A phenylalanine on one helix of the target lay against both helices of the starting binder, with a band of acidic residues farther along the surface. The target was a subunit of the transport protein particle (TRAPP) complex from Komagataella, and the binder was a 73-residue miniprotein. All structures and outcomes here were computed, and none was measured.

Target: MSLYLALIGTRDNPLYEMEIKMDPIRDFCPFIVHSALDIIEDLQWKTNQLYFKNIDNYDNYSISGYVTPGNIKFMILYQNLRSDEAIRQFFGELNDLYVKTLLSPFYTINEAIRSKAFDQKVRMLSRKYFNL

Starting binder: RERREQRYRVAQALVKIIIDAQDSDDDDDDDDETRRMATRILRKILDRALADPNVEPQWKEMRAEFVTLVLRQ

Predicted complex (target, then binder):
């Protein structure tokens, strides 16, 4: 099982990224995720749902996304993850974590998230839902 | 507008990766794999950008450059 996660700001700017066991394509993960941004943008305006399952593929990897009400995109590129329900729950808790970050007086919206505590919690969520 | 510039910059980075991999005098399997991955990703980006008939002219120019790079392979 392998995962690349990116939180993408309103100007396609990276806010946060994390990679686990993506060695064969590690250097290309950001490019692959960016190639799917047009797809999720087209989808988000057609529905009220926030979670977008399997919107694109690259070889045996899949891309899923979650768009916050503030138009921040959570994008994952993954292989051999357990289930769509686990991914949905992961995005839900990730959004809760992101919202808590927005409440910090030291964080500026649409800027890089440099908190080690945030990173540690994101990695804990990946272990919780994906045993990664 | 800044969103479009970032996606264009990402595509430019892929063009440079392909050029650098092609201009290497070493026929290294790692350079071939890098070139193939970058080519695949860039083709996908260009196909999607050019699906919009109102896309900025710089995207059409990059598509032309991409075609030239592919023909050299």
């Amino acid at each position: 099982m392998s995962l690349y996660l990116a939180l993408i700001g309103t100007r396609d700017n990276p806010l946060y990224e994390m990679e686990i066991k993506m060695d064969p394509i590690r250097d290309f993960c950001p490019f692959i995720v960016h190639s799917a941004l047009d797809i999720i943008e087209d989808l988000q305006w057609k529905t009220n749902q926030l979670y977008f399952k399997n919107i694109d593929n690259y070889d045996n990897y899949s891309i899923s996304g979650y768009v916050t009400p503030g138009n921040i995109k959570f994008m994952i590129l993954y292989q051999n993850l357990r289930s769509d329900e686990a991914i949905r729950q992961f995005f839900g808790e990730l959004n809760d974590l992101y919202v808590k970050t927005l409440l910090s007086p030291f964080y500026t919206i649409n800027e890089a998230i440099r908190s080690k505590a945030f990173d540690q919690k994101v990695r804990m969520l990946s272990r919780k839902y994906f045993n990664l | 507008r800044e969103r479009r510039e970032q996606r264009y910059r990402v595509a430019q980075a892929l063009v440079k990766i392909i050029i650098d991999a092609q201009d290497s005098d070493d026929d290294d399997d790692d350079d071939d794999e890098t070139r193939r991955m970058a080519t695949r990703i860039l083709r996908k980006i260009l196909d999607r950008a050019l699906a919009d008939p109102n896309v900025e002219p710089q995207w059409k120019e990059m598509r032309a450059e991409f075609v030239t790079l592919v023909l050299r392979q």

Each step swapped binder residues in the baseline, the best design so far, and only a predicted gain was carried forward.

## Step 1

Swapping Ala13 to Phe was predicted to weaken binding. The alanine on the first helix had rested against the target's Phe31, and the variant could not be placed reliably. A second ring probably did not fit there.

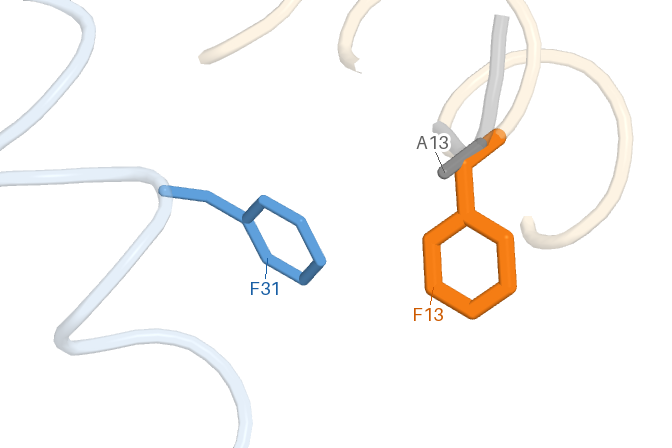
Ala13 to Phe beside the target's Phe31, with the old side chain gray, the new one orange and target residues blue. The close-ups each come from a single predicted structure, whose polar contacts are dashed; only those that persist from model to model count as bonds in the text.

## Step 2

Ala38 to Ile, on the second helix, gave a predicted loss. Both side chains touched the target's Phe28, but the binder shifted, and its Glu2 and Arg3 left the target's Arg11. The branched side chain may have needed more room than was available.

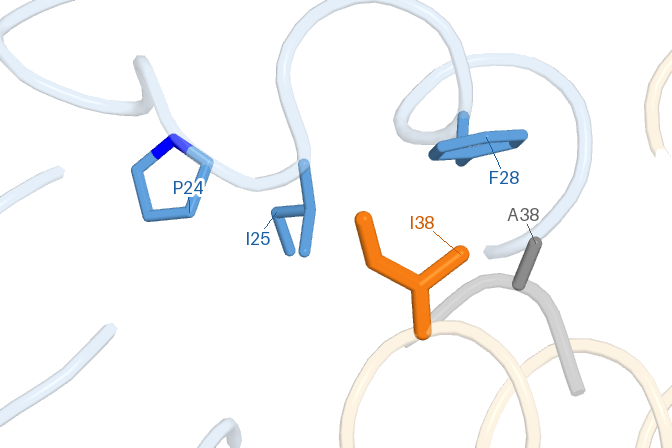
Ala38 to Ile near the target's Pro24, Ile25 and Phe28, with the old binder laid onto the new pose.

## Step 3

Arg7 to His with Lys44 to Leu brought a large predicted loss. Arg7 had formed salt bridges with the target's Asp12, Asp38 and Glu41, and Lys44 with its Asp56. Both positive charges were gone, and no dependable pose emerged, though neither swap could be blamed alone.

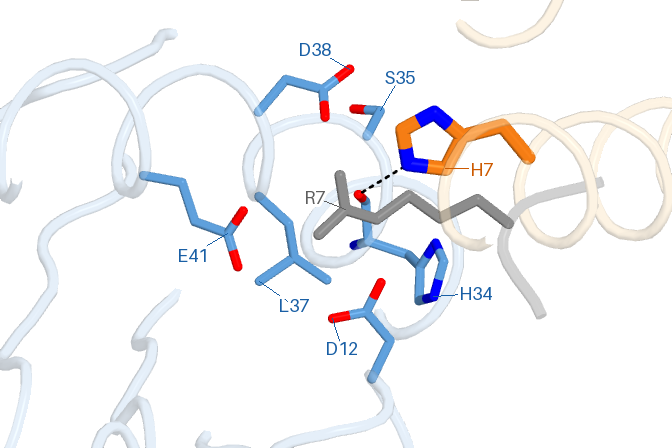
Arg7 to His near the target's Asp12, Asp38 and Glu41.

## Step 4

Together, Lys44 to Arg and Arg48 to Val were predicted to weaken binding sharply. Both original residues had paired with the target's Asp56, and Arg48 had also hydrogen-bonded to the backbone of its Ser35. Valine lacks that reach and charge, a possible reason why the binder's placement became uncertain.

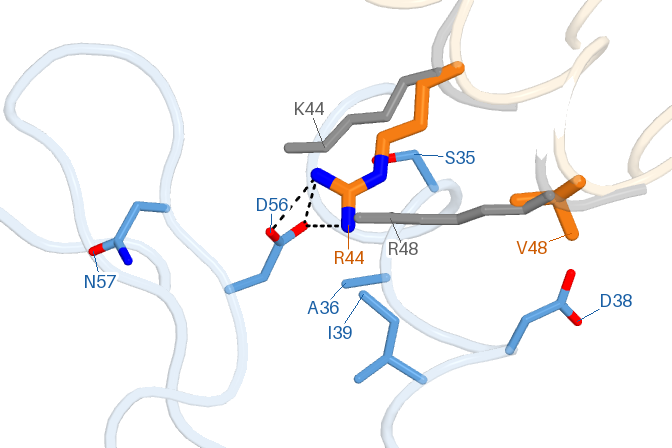
Lys44 to Arg and Arg48 to Val near the target's Ser35, Ile39 and Asp56.

## Step 5

A predicted loss followed Arg7 to Tyr with Arg40 to Gln. Tyrosine gave up the arginine's salt bridges and lay along the target's His34, Ser35 and Asp38. Glutamine stayed against the target's Tyr58, replacing a salt bridge to its Asp59 with a backbone hydrogen bond. The effects could not be separated.

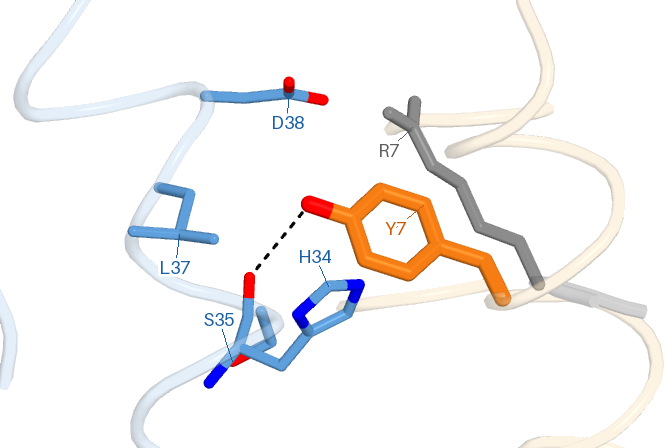
Arg7 to Tyr near the target's His34, Ser35 and Asp38, with the old binder laid onto the new pose.

## Step 6

Thr34 to Ile and Met37 to Val were predicted to weaken binding greatly. Both original residues had leaned on the target's Phe28, and the methionine also reached its Ile25. The variant found no convincing pose, perhaps because rigid, branched side chains fitted this patch poorly.

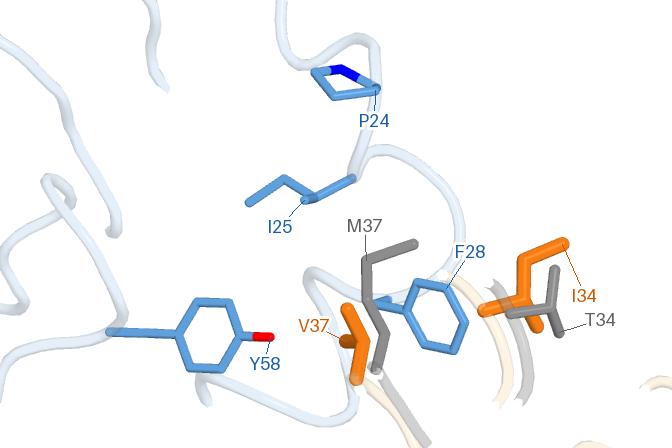
Thr34 to Ile and Met37 to Val near the target's Ile25 and Phe28.

## Step 7

Ala38 to Ser produced a predicted loss. The alanine's methyl group had met the target's Phe28, whereas the serine variant's position was uncertain. With step 2, this suggested a spot suited to something both small and nonpolar.

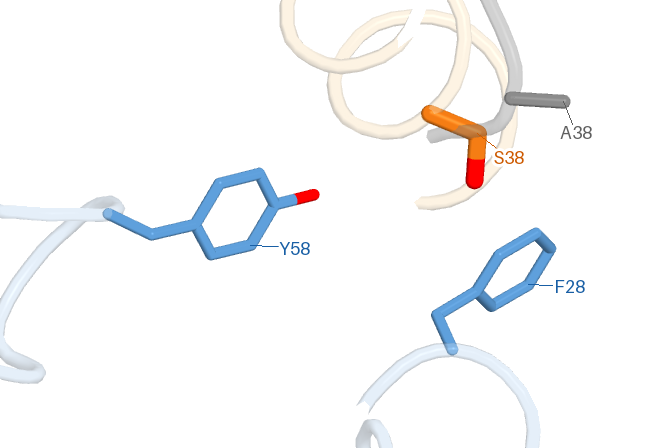
Ala38 to Ser near the target's Phe28 and Tyr58, with the variant laid onto the earlier pose.

## Step 8

For Leu14 to Lys, the predicted loss was large. Leucine had covered part of the target's Phe31, and no trustworthy pose remained with lysine. Burying a charge against this hydrophobic surface was probably costly.

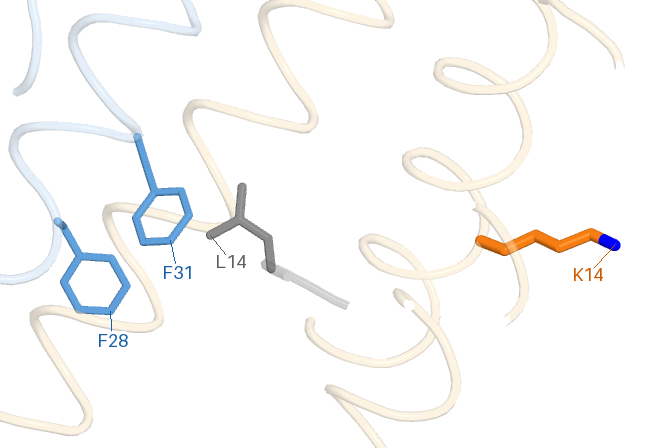
Leu14 to Lys near the target's Phe28 and Phe31, with the variant laid onto the earlier pose.

## Step 9

Val10 to Ile, Ala13 to Thr and Arg40 to Gln were together predicted to strengthen binding. Ile10 and Thr13 kept contact with the target's Phe31, though position 10 no longer touched its His34. Gln40 stayed on the target's Tyr58 and hydrogen-bonded to Asp59 beside it, while the binder's Arg36 took over the salt bridge. Modestly larger side chains may have fitted the ring better, but no swap was isolated. All three entered the baseline.

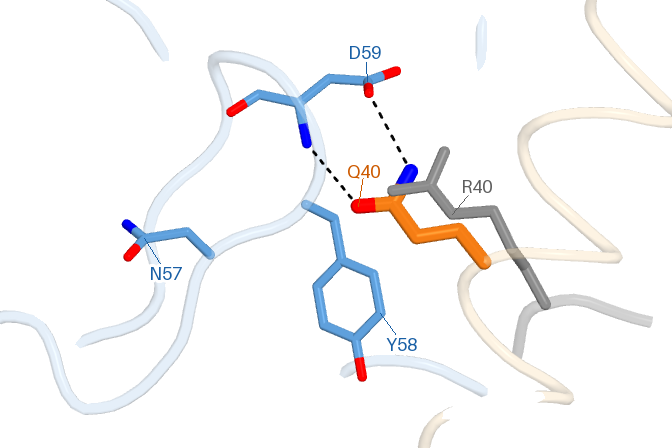
Arg40 to Gln beside the target's Asn57, Tyr58 and Asp59.

## Step 10

Glu33 to Ile with Thr34 to Ala gave a predicted gain. The glutamate had made no lasting contact, while isoleucine grazed the target's Pro24 and Ile25. Alanine kept the threonine's contact with the target's Phe28. Shedding an acid near an acidic target, or trimming the side chain beside the ring, could have helped. Both swaps were kept.

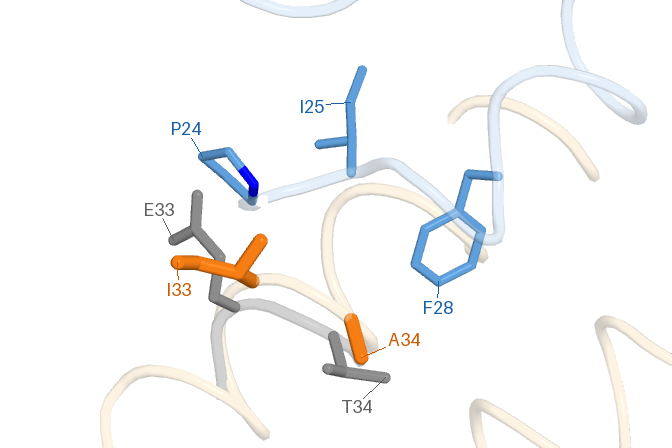
Glu33 to Ile and Thr34 to Ala near the target's Pro24, Ile25 and Phe28.

## Step 11

Arg7 to Tyr with Gln40 to Tyr was predicted to weaken binding severely. Tyr7 hydrogen-bonded to the backbone of the target helix but lost the salt bridge to its Asp38. Tyr40 touched the target's Tyr58 without glutamine's bonds to Asp59. The binder's Met37 and Ile41 also lost contacts, hinting that the added bulk disturbed the fit.

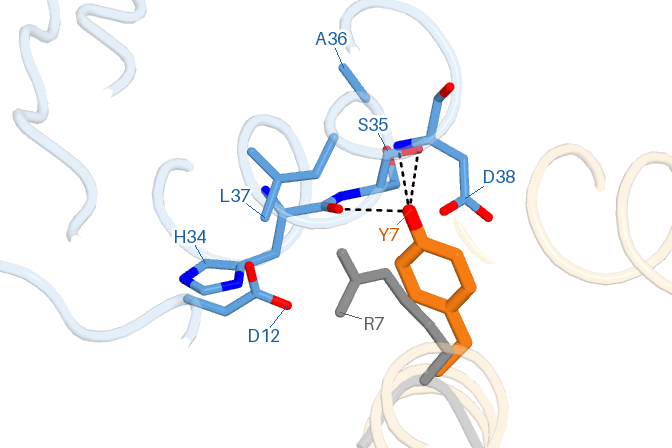
Arg7 to Tyr near the target's His34, Ser35 and Asp38.

## Step 12

Arg7 to Lys and Ile33 to Val left predicted binding about the same. Lysine reproduced the arginine's contacts with the target's His34 and Asp38, and valine rested on its Pro24. These conservative swaps were not kept.

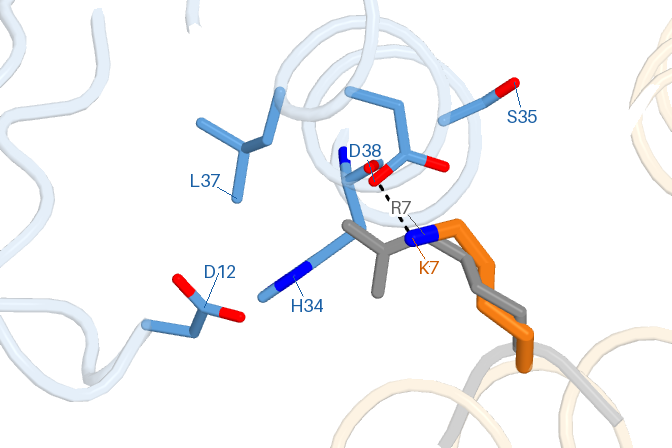
Arg7 to Lys near the target's His34 and Asp38.

## Step 13

Combining Ile10 to Glu, Gln40 to Trp and Arg48 to Asp caused a large predicted loss. No pose was credible. One new acid replaced a hydrophobic contact with the target's Phe31, and another replaced salt bridges to its Asp38 and Asp42. Tryptophan displaced the glutamine that had bonded to the target's Asp59. Any of these could have contributed.

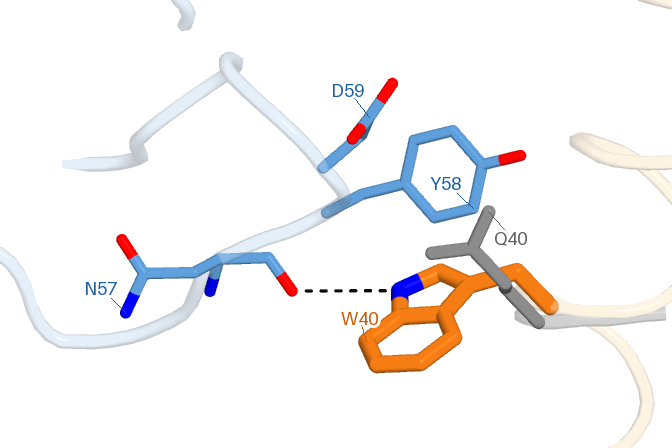
Gln40 to Trp beside the target's Asn57, Tyr58 and Asp59.

## Step 14

Ile33 to Arg made little predicted difference. Arginine lay against the target's Pro24, which isoleucine had only brushed. Such tolerance suggested a partly exposed position, and the baseline kept isoleucine.

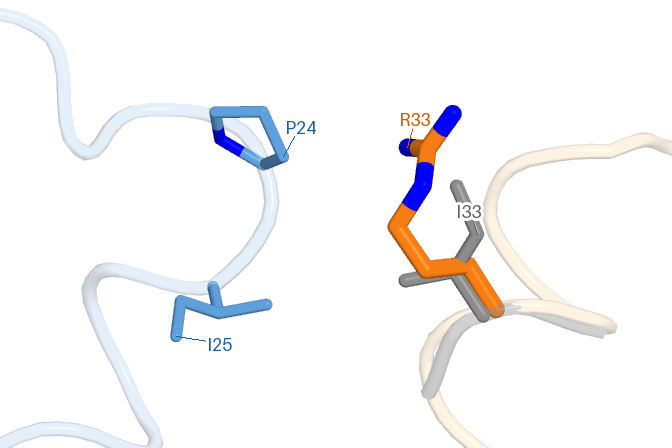
Ile33 to Arg near the target's Pro24 and Ile25.

## Step 15

Arg36 to His, Met37 to Trp and Arg48 to Trp led to a steep predicted loss. Hydrogen bonds replaced the arginines' salt bridges to the target's Asp59 and Asp38, and the bridge to its Asp42 vanished. Trp37 spread as far as the target's Tyr61, but the binder's Ala34 left Phe28 on the target. The broader contact apparently did not offset these changes.

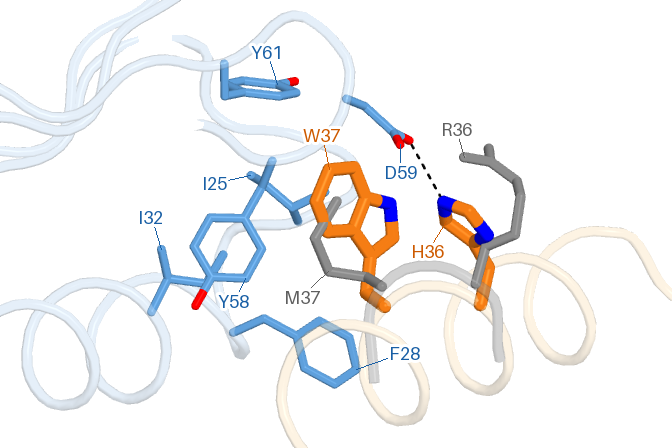
Arg36 to His and Met37 to Trp near the target's Phe28, Tyr58, Asp59 and Tyr61.

## Step 16

Arg7 to Leu was predicted to strengthen binding. Arginine had bonded to the target's His34 and Asp38, while leucine only skimmed that helix. The binder's Arg3 gained contact with the target's Leu37, and its Ile45 with the target's Ser35. The helices may have settled better, although the contacts did not clearly explain the result. Leucine joined the baseline.

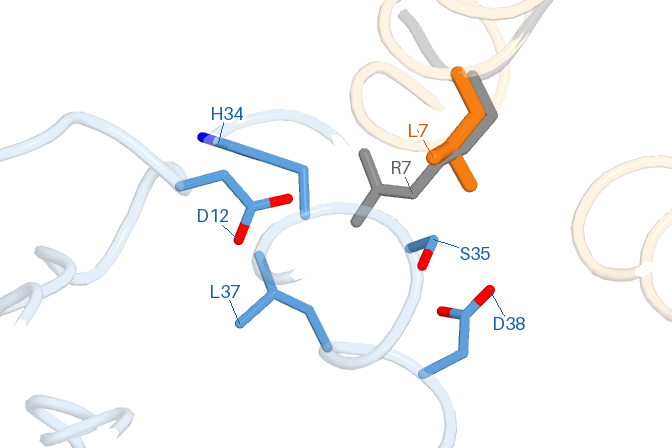
Arg7 to Leu near the target's His34, Ser35 and Asp38.

## Step 17

Arg3 to Leu with Leu7 to Lys resulted in a predicted loss. Arg3 had formed salt bridges with the target's Asp12, Asp38 and Glu41, whereas leucine only brushed Asp12. Lys7 restored a bridge to the target's Asp38, but the binder's Thr13 and Ala38 left the target's phenylalanines. Either swap could have been responsible.

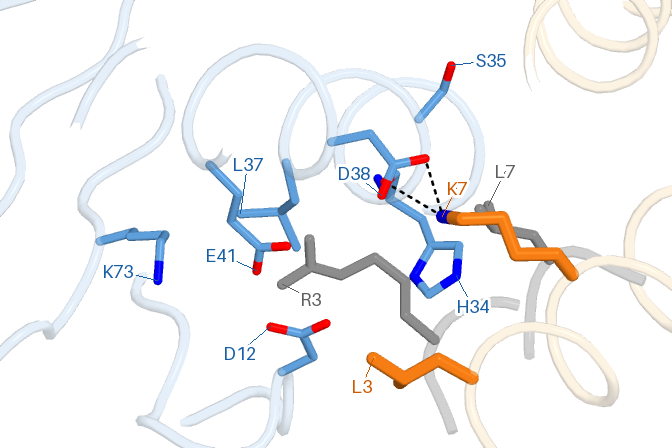
Arg3 to Leu and Leu7 to Lys near the target's Asp12, His34, Asp38 and Glu41.

## What the target wants

The design from step 16 was the best overall, with a confidently modelled interface and a large predicted gain over the start.

Final binder: RERREQLYRIAQTLVKIIIDAQDSDDDDDDDDIARRMATQILRKILDRALADPNVEPQWKEMRAEFVTLVLRQ

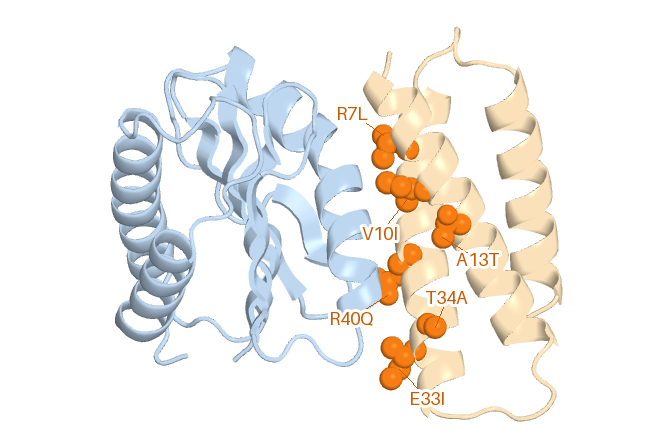
The final complex, with the target pale blue, the binder pale orange and side chains changed from the start as orange spheres.

The predictions favored a close, mostly hydrophobic fit around the target's Phe28 and Phe31. The binder supplied aliphatic side chains with Ile10, Leu14, Ile17 and Ile41, a flexible one with Met37, and small ones with Thr13, Ala34 and Ala38.

Around that core, the favored design set the binder's Arg3, Arg36, Lys44 and Arg48 against target acids, and its Gln40 against the target's Tyr58 and Asp59. None of those basic residues was swapped alone, so their individual worth remained uncertain. Binder position 7 did better with leucine than arginine despite nearby acids, and position 33 accepted isoleucine, valine or arginine.

The predictions argued against a large ring at binder position 13, a charge at 14, and added bulk or polarity at 38. Combinations that put aromatic residues at 7, 37 or 40, or removed the charge at 3, 44 or 48, also fared poorly.